# A minibinder against a Thiothrix HPt domain

The binder covers a helical surface of an HPt domain-containing protein from Thiothrix. Aromatic rings, leucines and serines form the middle of this patch, and charged side chains line its edges.

Target sequence: MSQITASLDTLVARFGVEETIQLLEYSQPFVRQWEQQLRDALLSGDWESAAHCAHKAISSVRLYGSPRLEALLYQVRDGDNITVIQHDLFEEFTTVNNMIAAWVAEHKDAA

Starting binder sequence: MTEEEREQLRDFFVFIAGYFKQKRERERREGKKVTVEETFEEVKRFVKKLGMDYDSDFDEPVRKVLQ

Predicted complex (target, then binder):
Amino acid sequence: MSQITASLDTLVARFGVEETIQLLEYSQPFVRQWEQQLRDALLSGDWESAAHCAHKAISSVRLYGSPRLEALLYQVRDGDNITVIQHDLFEEFTTVNNMIAAWVAEHKDAA
Amino acid sequence: MTEEEREQLRDFFVFIAGYFKQKRERERREGKKVTVEETFEEVKRFVKKLGMDYDSDFDEPVRKVLQ
Repeated sequence: MSQITASLDTLVARFGVEETIQLLEYSQPFVRQWEQQLRDALLSGDWESAAHCAHKAISSVRLYGSPRLEALLYQVRDGDNITVIQHDLFEEFTTVNNMIAAWVAEHKDAA
Repeated sequence: MTEEEREQLRDFFVFIAGYFKQKRERERREGKKVTVEETFEEVKRFVKKLGMDYDSDFDEPVRKVLQ
């Protein structure tokens, strides 16, 4: 069981499946928006903007429960190894976004 | 708690407040009477139930979102 799945199971146990779906659906556009702004900042070499976007993205992805994505975002926020980790960062965004979207779709269909 | 950690918590609580503001607005369109104060208390209960360290210094930024 992935750490994301375990985190989502905890949210469901505490708040119920419908509340968890609504919260994740609220979060998804913010996560994607900050991801895009972060990508644009890194491509232009604007490290100050990248750190700001990473800081905001951390707040939005906190409910997803991905320690790997959060650790990569903290590195960008702190200016650590940015050029080395960029590929892993956006690969992890893709993985996490896909897992959350699939989880939401599955649980909305299980009526 | 460091200032950076406090800033991260504030941003998260503001984010959660936005969620409950949207939920309250939807409930009001459905004919329910849901007050700002009730919503503010709901936000605090929610983040505390998540195990977050909420104190009164976060009240102002959270209330600002809900108004």

The 67-residue binder lays its first helix across the patch, from target Arg77 and His55 to target Tyr26 and Glu19. Its second helix meets target Arg14 and Phe15. All structures and outcomes here are computed; no binder was made or measured. Each trial modifies the parent, meaning the best design so far, and is judged against it.

## Trial 1: Gln22Asp and Lys23Leu

Together, Gln22Asp and Lys23Leu push predicted binding downward. Binder position 22 only grazes target Tyr26 with either side chain. Binder Lys23, however, forms a salt bridge with target Glu19, whereas leucine merely brushes target Gln22. The lost charge pair is a plausible cause, though the substitutions are not separated. Neither is kept.

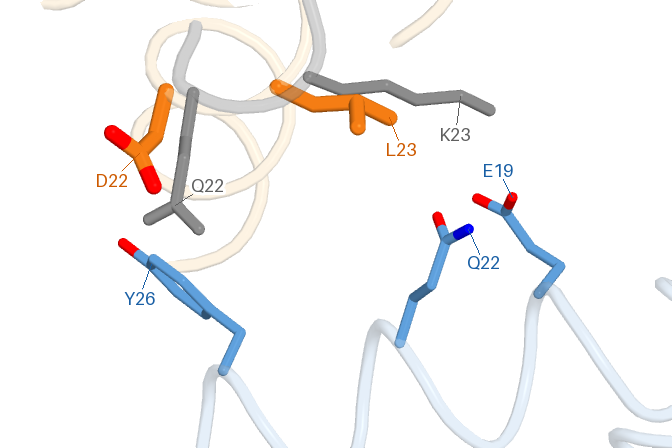
Gln22Asp and Lys23Leu, with old side chains in gray, new ones in orange, and target Glu19, Gln22 and Tyr26 in blue. These views use one predicted model apiece and draw its polar contacts as dashes; the text follows the consensus of the predictions, so the two can differ.

## Trial 2: Tyr19His

As far as modelled binding goes, Tyr19His is highly detrimental. Binder Tyr19 lies against target Glu19, Gln22, Leu23 and Tyr26, hydrogen bonding to Glu19 and, through its backbone, to Tyr26. The variant cannot be placed reliably on the target, perhaps because the smaller ring cannot span this site. Tyrosine stays.

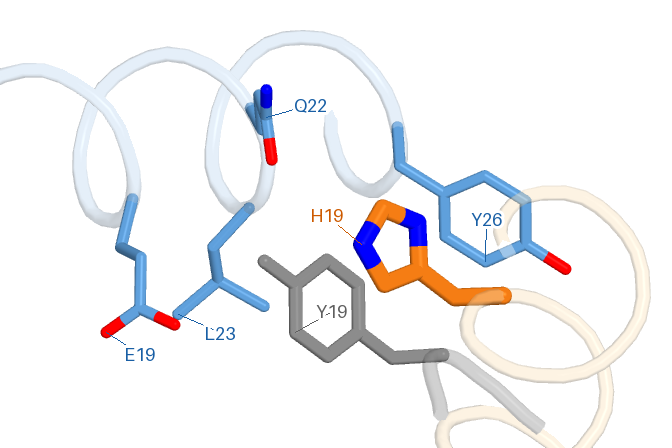
Tyr19His beside target Glu19, Gln22, Leu23 and Tyr26.

## Trial 3: Lys48Arg

In the Lys48Arg variant, the binder's predicted hold on the target is stronger. Neither side chain makes lasting target contact from this second-helix position. Binder Tyr19 gains a hydrogen bond to target Gln22, but the contacts do not explain how the substitution would bring that about. Arg48 joins the parent.

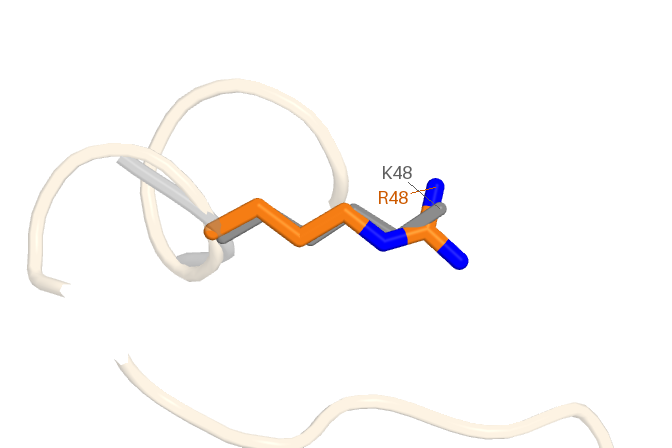
Lys48Arg, with no target residue near enough to be drawn.

## Trial 4: Tyr19Glu and Gln22Glu

With Tyr19Glu and Gln22Glu, affinity is expected to decrease sharply. No dependable binding geometry emerges. The pair removes the ring of binder Tyr19 and adds negative charge near target Glu19, so both lost packing and repulsion may contribute. Both substitutions are dropped.

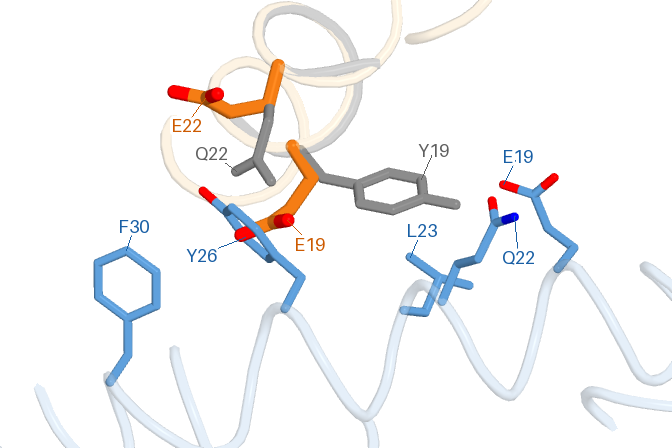
Tyr19Glu and Gln22Glu laid onto the parent's pose, with target Glu19, Gln22, Leu23, Tyr26 and Phe30.

## Trial 5: Tyr19Phe

The Tyr19Phe variant is predicted to lose much of its affinity. Phenylalanine still rests against target Gln22, Leu23 and Tyr26, but gives up the hydrogen bonds to target Glu19 and Gln22 and the packing against that glutamate. Only the hydroxyl is removed, which suggests that this polar tip matters greatly. The parent retains tyrosine.

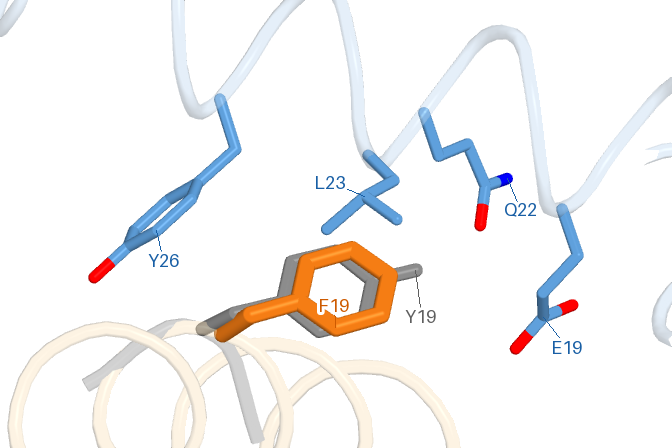
Tyr19Phe among target Glu19, Gln22, Leu23 and Tyr26.

## Trial 6: Gln22Trp

With Gln22Trp, computed binding is essentially unaffected. Tryptophan settles against target Tyr26, which glutamine only skims. A backbone hydrogen bond to that tyrosine passes from binder Phe15 to binder Gly18. Binder Phe15 also reaches target Leu63, while binder Tyr19 loses its bond to target Gln22. Gains and losses may cancel, and the parent stands.

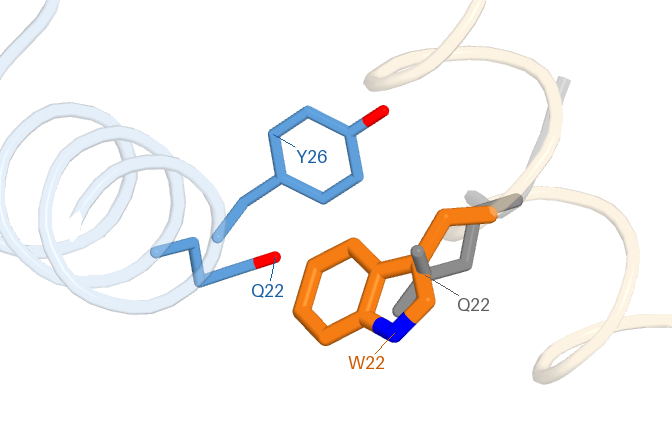
Gln22Trp next to target Gln22 and Tyr26.

## Trial 7: Phe46Arg

Basically, Phe46Arg pushes predicted binding downward. From the second helix, binder Phe46 covers target Phe15 and Leu23. Arginine keeps the former contact and pairs with target Glu19, but leaves the leucine, and binder Lys49 stops packing against target Phe15. The new salt bridge apparently cannot repay the lost nonpolar contact, and phenylalanine remains.

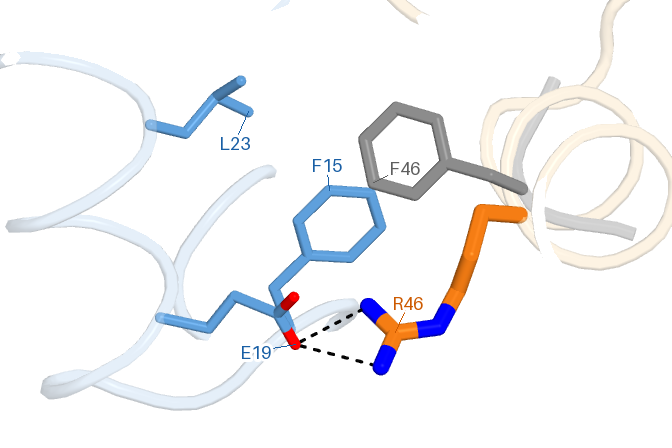
Phe46Arg with target Phe15, Glu19 and Leu23.

## Trial 8: Gln8Phe

For modelled binding to the target, Gln8Phe is severely detrimental. Binder Gln8 hydrogen bonds to the side chain and backbone of target His55 and lies against it and target Ile58. Phenylalanine, with no polar group, keeps only the isoleucine contact. Binder Phe12 and Met52 also leave target Arg62, and binder Tyr19 loses its bond to target Gln22. Glutamine, which may help seat the first helix, is retained.

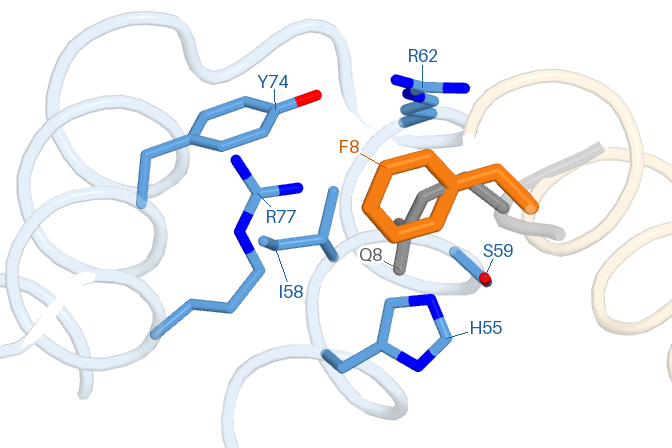
Gln8Phe among target His55, Ile58, Ser59, Arg62, Tyr74 and Arg77.

## Trial 9: Phe15Ser and Ile16Leu

In the variant with Phe15Ser and Ile16Leu, the computed hold on the target is far weaker. Its placement becomes uncertain. In the parent, binder Phe15 nestles among target Tyr26, Ser27, Phe30 and Ser60, while binder Ile16 scarcely reaches target Leu63. Losing the ring seems the likelier cause, but this trial cannot isolate it. Neither substitution is kept.

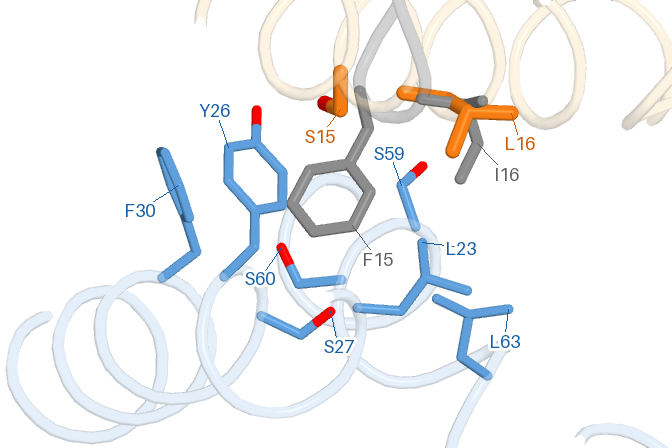
Phe15Ser and Ile16Leu laid onto the parent's pose, with target residues including Tyr26, Phe30, Ser60 and Leu63.

## Trial 10: Glu7Thr

Given Glu7Thr, affinity is expected to decrease. Threonine, early in the first helix, sits against target His55, which glutamate only grazes in the parent. Farther along, binder Tyr19 loses its hydrogen bond to target Gln22. The local contacts do not explain the decline, though threonine's poorer fit to helices might. Glutamate stays.

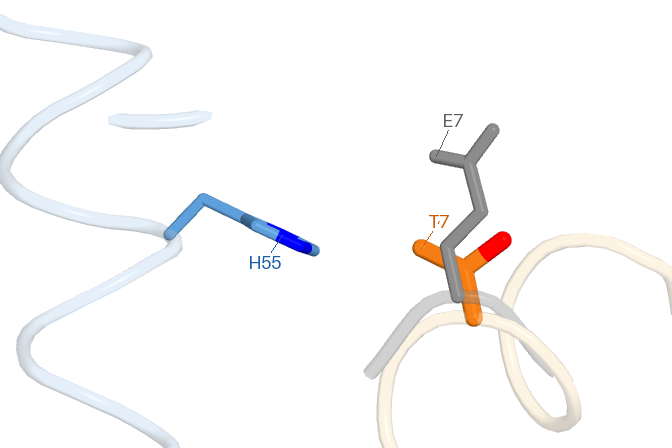
Glu7Thr beside target His55.

## Trial 11: Lys49Arg

The Lys49Arg variant is predicted to gain affinity. Both side chains lie on target Phe15, and both residues make the same hydrogen bonds with target Arg14. Arginine's flat guanidinium group may suit this edge better, but the unchanged contacts leave the reason open. Arg49 is carried forward.

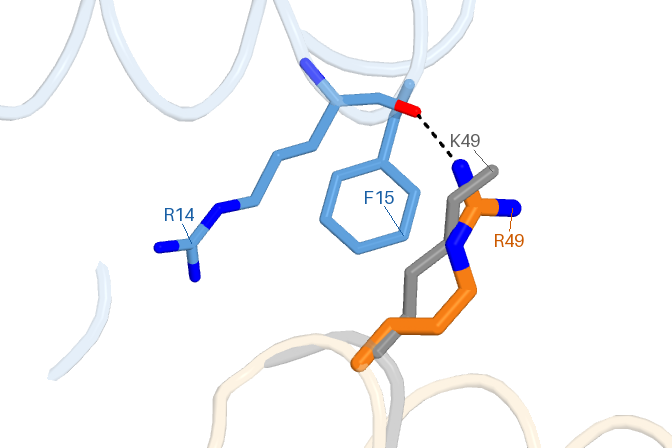
Lys49Arg with target Arg14 and Phe15.

## Trial 12: Arg24Met and Met52Asp

With Arg24Met and Met52Asp, computed binding improves. Binder position 24 has no persistent target contact before or after. In the loop following the second helix, binder Met52 leans on target Arg62, and aspartate turns that contact into a salt bridge. Charge pairing is an attractive explanation, although neither substitution is tried alone. Both enter the parent.

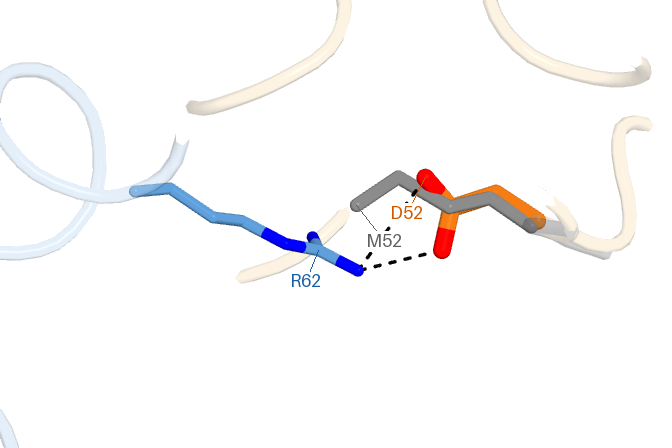
Met52Asp beside target Arg62.

## Trial 13: Phe12Ala

Phe12Ala pushes predicted binding steeply downward. Binder Phe12 fits against target Ser59, Arg62 and Leu63; alanine preserves only the backbone hydrogen bond to the serine. The binder shifts, making new contacts with target Gln3, Ile4 and Trp34. Meanwhile, binder Asp52 loses its salt bridge, Tyr19 its bond to target Gln22, and Phe46 its contact with target Leu23. The ring appears to keep the interface in register, and it stays.

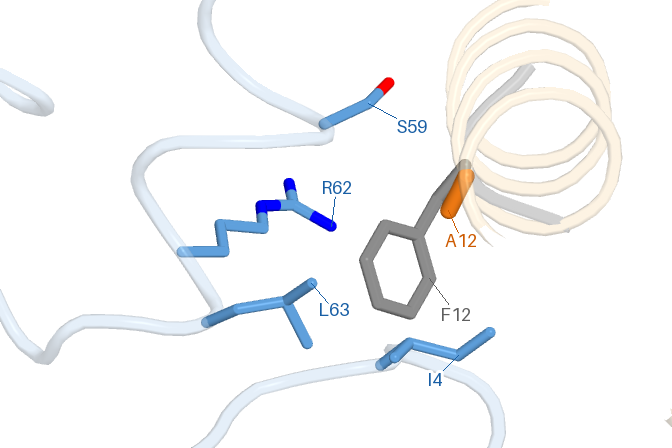
Phe12Ala with target Ile4, Ser59, Arg62 and Leu63.

## Trial 14: Glu4Asn and Phe15Leu

As far as modelled binding goes, combining Glu4Asn and Phe15Leu is very detrimental. Neutral asparagine gives up the salt bridge from binder Glu4 to target Arg77. Leucine still meets target Tyr26, Phe30 and Ser60, but misses Ser27 and Ser59. Binder Gln8 and Asp11 also lose some contact with target His55. Either substitution could be responsible, and neither is adopted.

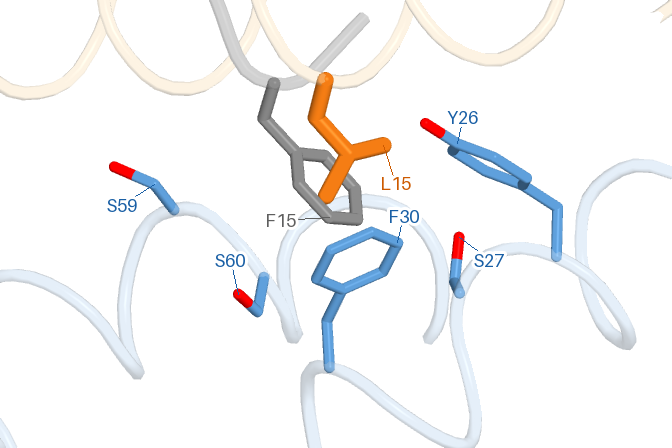
Phe15Leu among target Tyr26, Ser27, Phe30, Ser59 and Ser60.

## Trial 15: Gly18Asp

In the Gly18Asp variant, the predicted hold on the target is much weaker. Binder Gly18 hardly touches target Tyr26. Aspartate hydrogen bonds to it, but the backbone bond from binder Phe15 to that tyrosine disappears. Gln22Trp loses the same bond without harm, so crowding or partial burial of a charge may be the larger cost. Glycine remains.

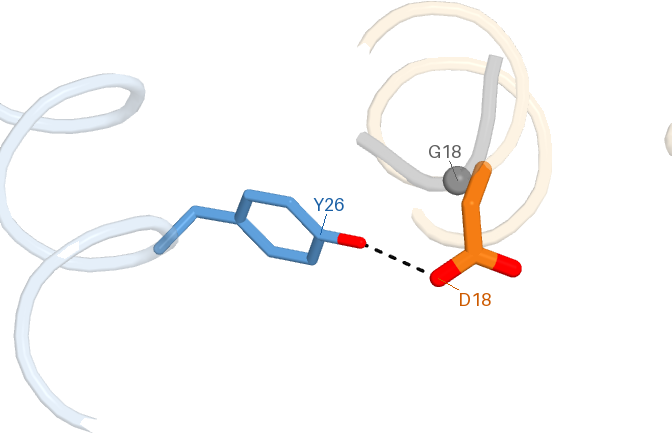
Gly18Asp next to target Tyr26.

## Trial 16: Phe46Met

With Phe46Met, affinity is expected to stay roughly where it is. Methionine covers target Phe15 and Leu23, just as phenylalanine does. Read alongside Phe46Arg, this suggests that the site needs nonpolar bulk, which need not be aromatic. The parent is unchanged.

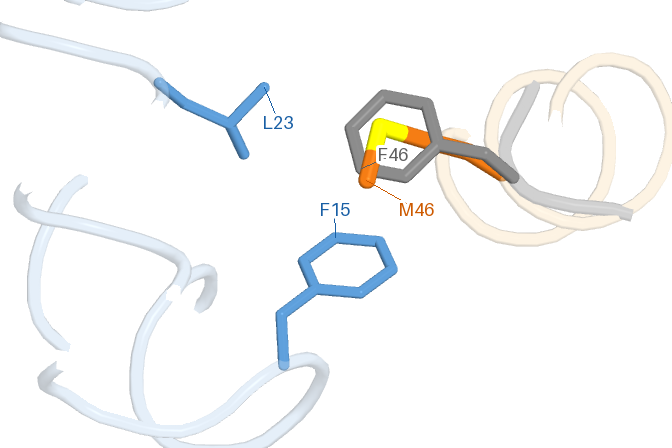
Phe46Met with target Phe15 and Leu23.

## Trial 17: Phe15Gly

The Phe15Gly variant is predicted to lose a great deal of affinity. Glycine removes the side chain that lies among target Tyr26, Ser27, Phe30, Ser59 and Ser60, and no reliable complex results. This single substitution supports a central role for the ring, though glycine may also loosen the helix. Phenylalanine is kept.

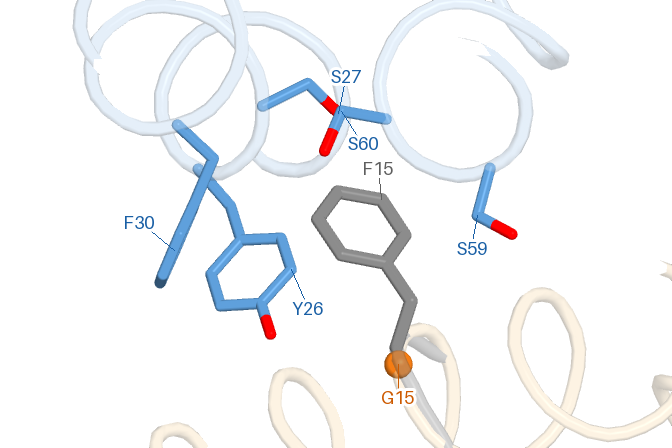
Phe15Gly laid onto the parent's pose, with target Tyr26, Ser27, Phe30, Ser59 and Ser60.

## The design with Arg24Met, Lys48Arg, Lys49Arg and Met52Asp

The best design overall comes from trial 12. It is predicted to bind far better than the starting design, and its interface is modelled with confidence.

Final binder sequence: MTEEEREQLRDFFVFIAGYFKQKMERERREGKKVTVEETFEEVKRFVRRLGDDYDSDFDEPVRKVLQ

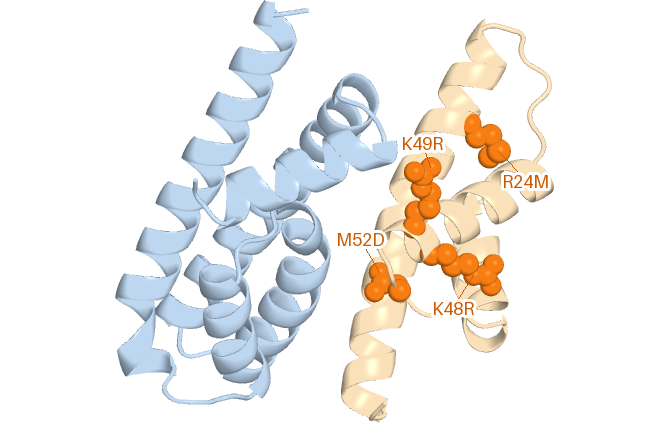
The whole final complex, with the target in pale blue, the binder in pale orange and side chains that differ from the start as orange spheres.

## What this target wants from a binder

The predictions favor an aromatic stripe along the binder's first helix: Phe12 against target Arg62 and Leu63, Phe15 against target Tyr26 and Phe30, and Tyr19 with its hydroxyl offered to target Glu19 and Gln22. Binder Gln8 extends the stripe with hydrogen bonds to target His55. On the second helix, they favor phenylalanine or methionine at position 46, and arginine over lysine at 48 and 49, for reasons the contacts leave unclear.

Around this core, the favored design pairs opposite charges: binder Glu4, Asp11 and Asp52 meet target Arg77, Lys56 and Arg62, respectively, and binder Lys23 meets target Glu19. No trial isolates any of these pairs.

The predictions argue against shrinking the binder's first-helix interface aromatics, removing the hydroxyl at 19, or placing threonine at 7, phenylalanine at 8, aspartate at 18 or arginine at 46. A new contact is best judged together with the contacts it displaces.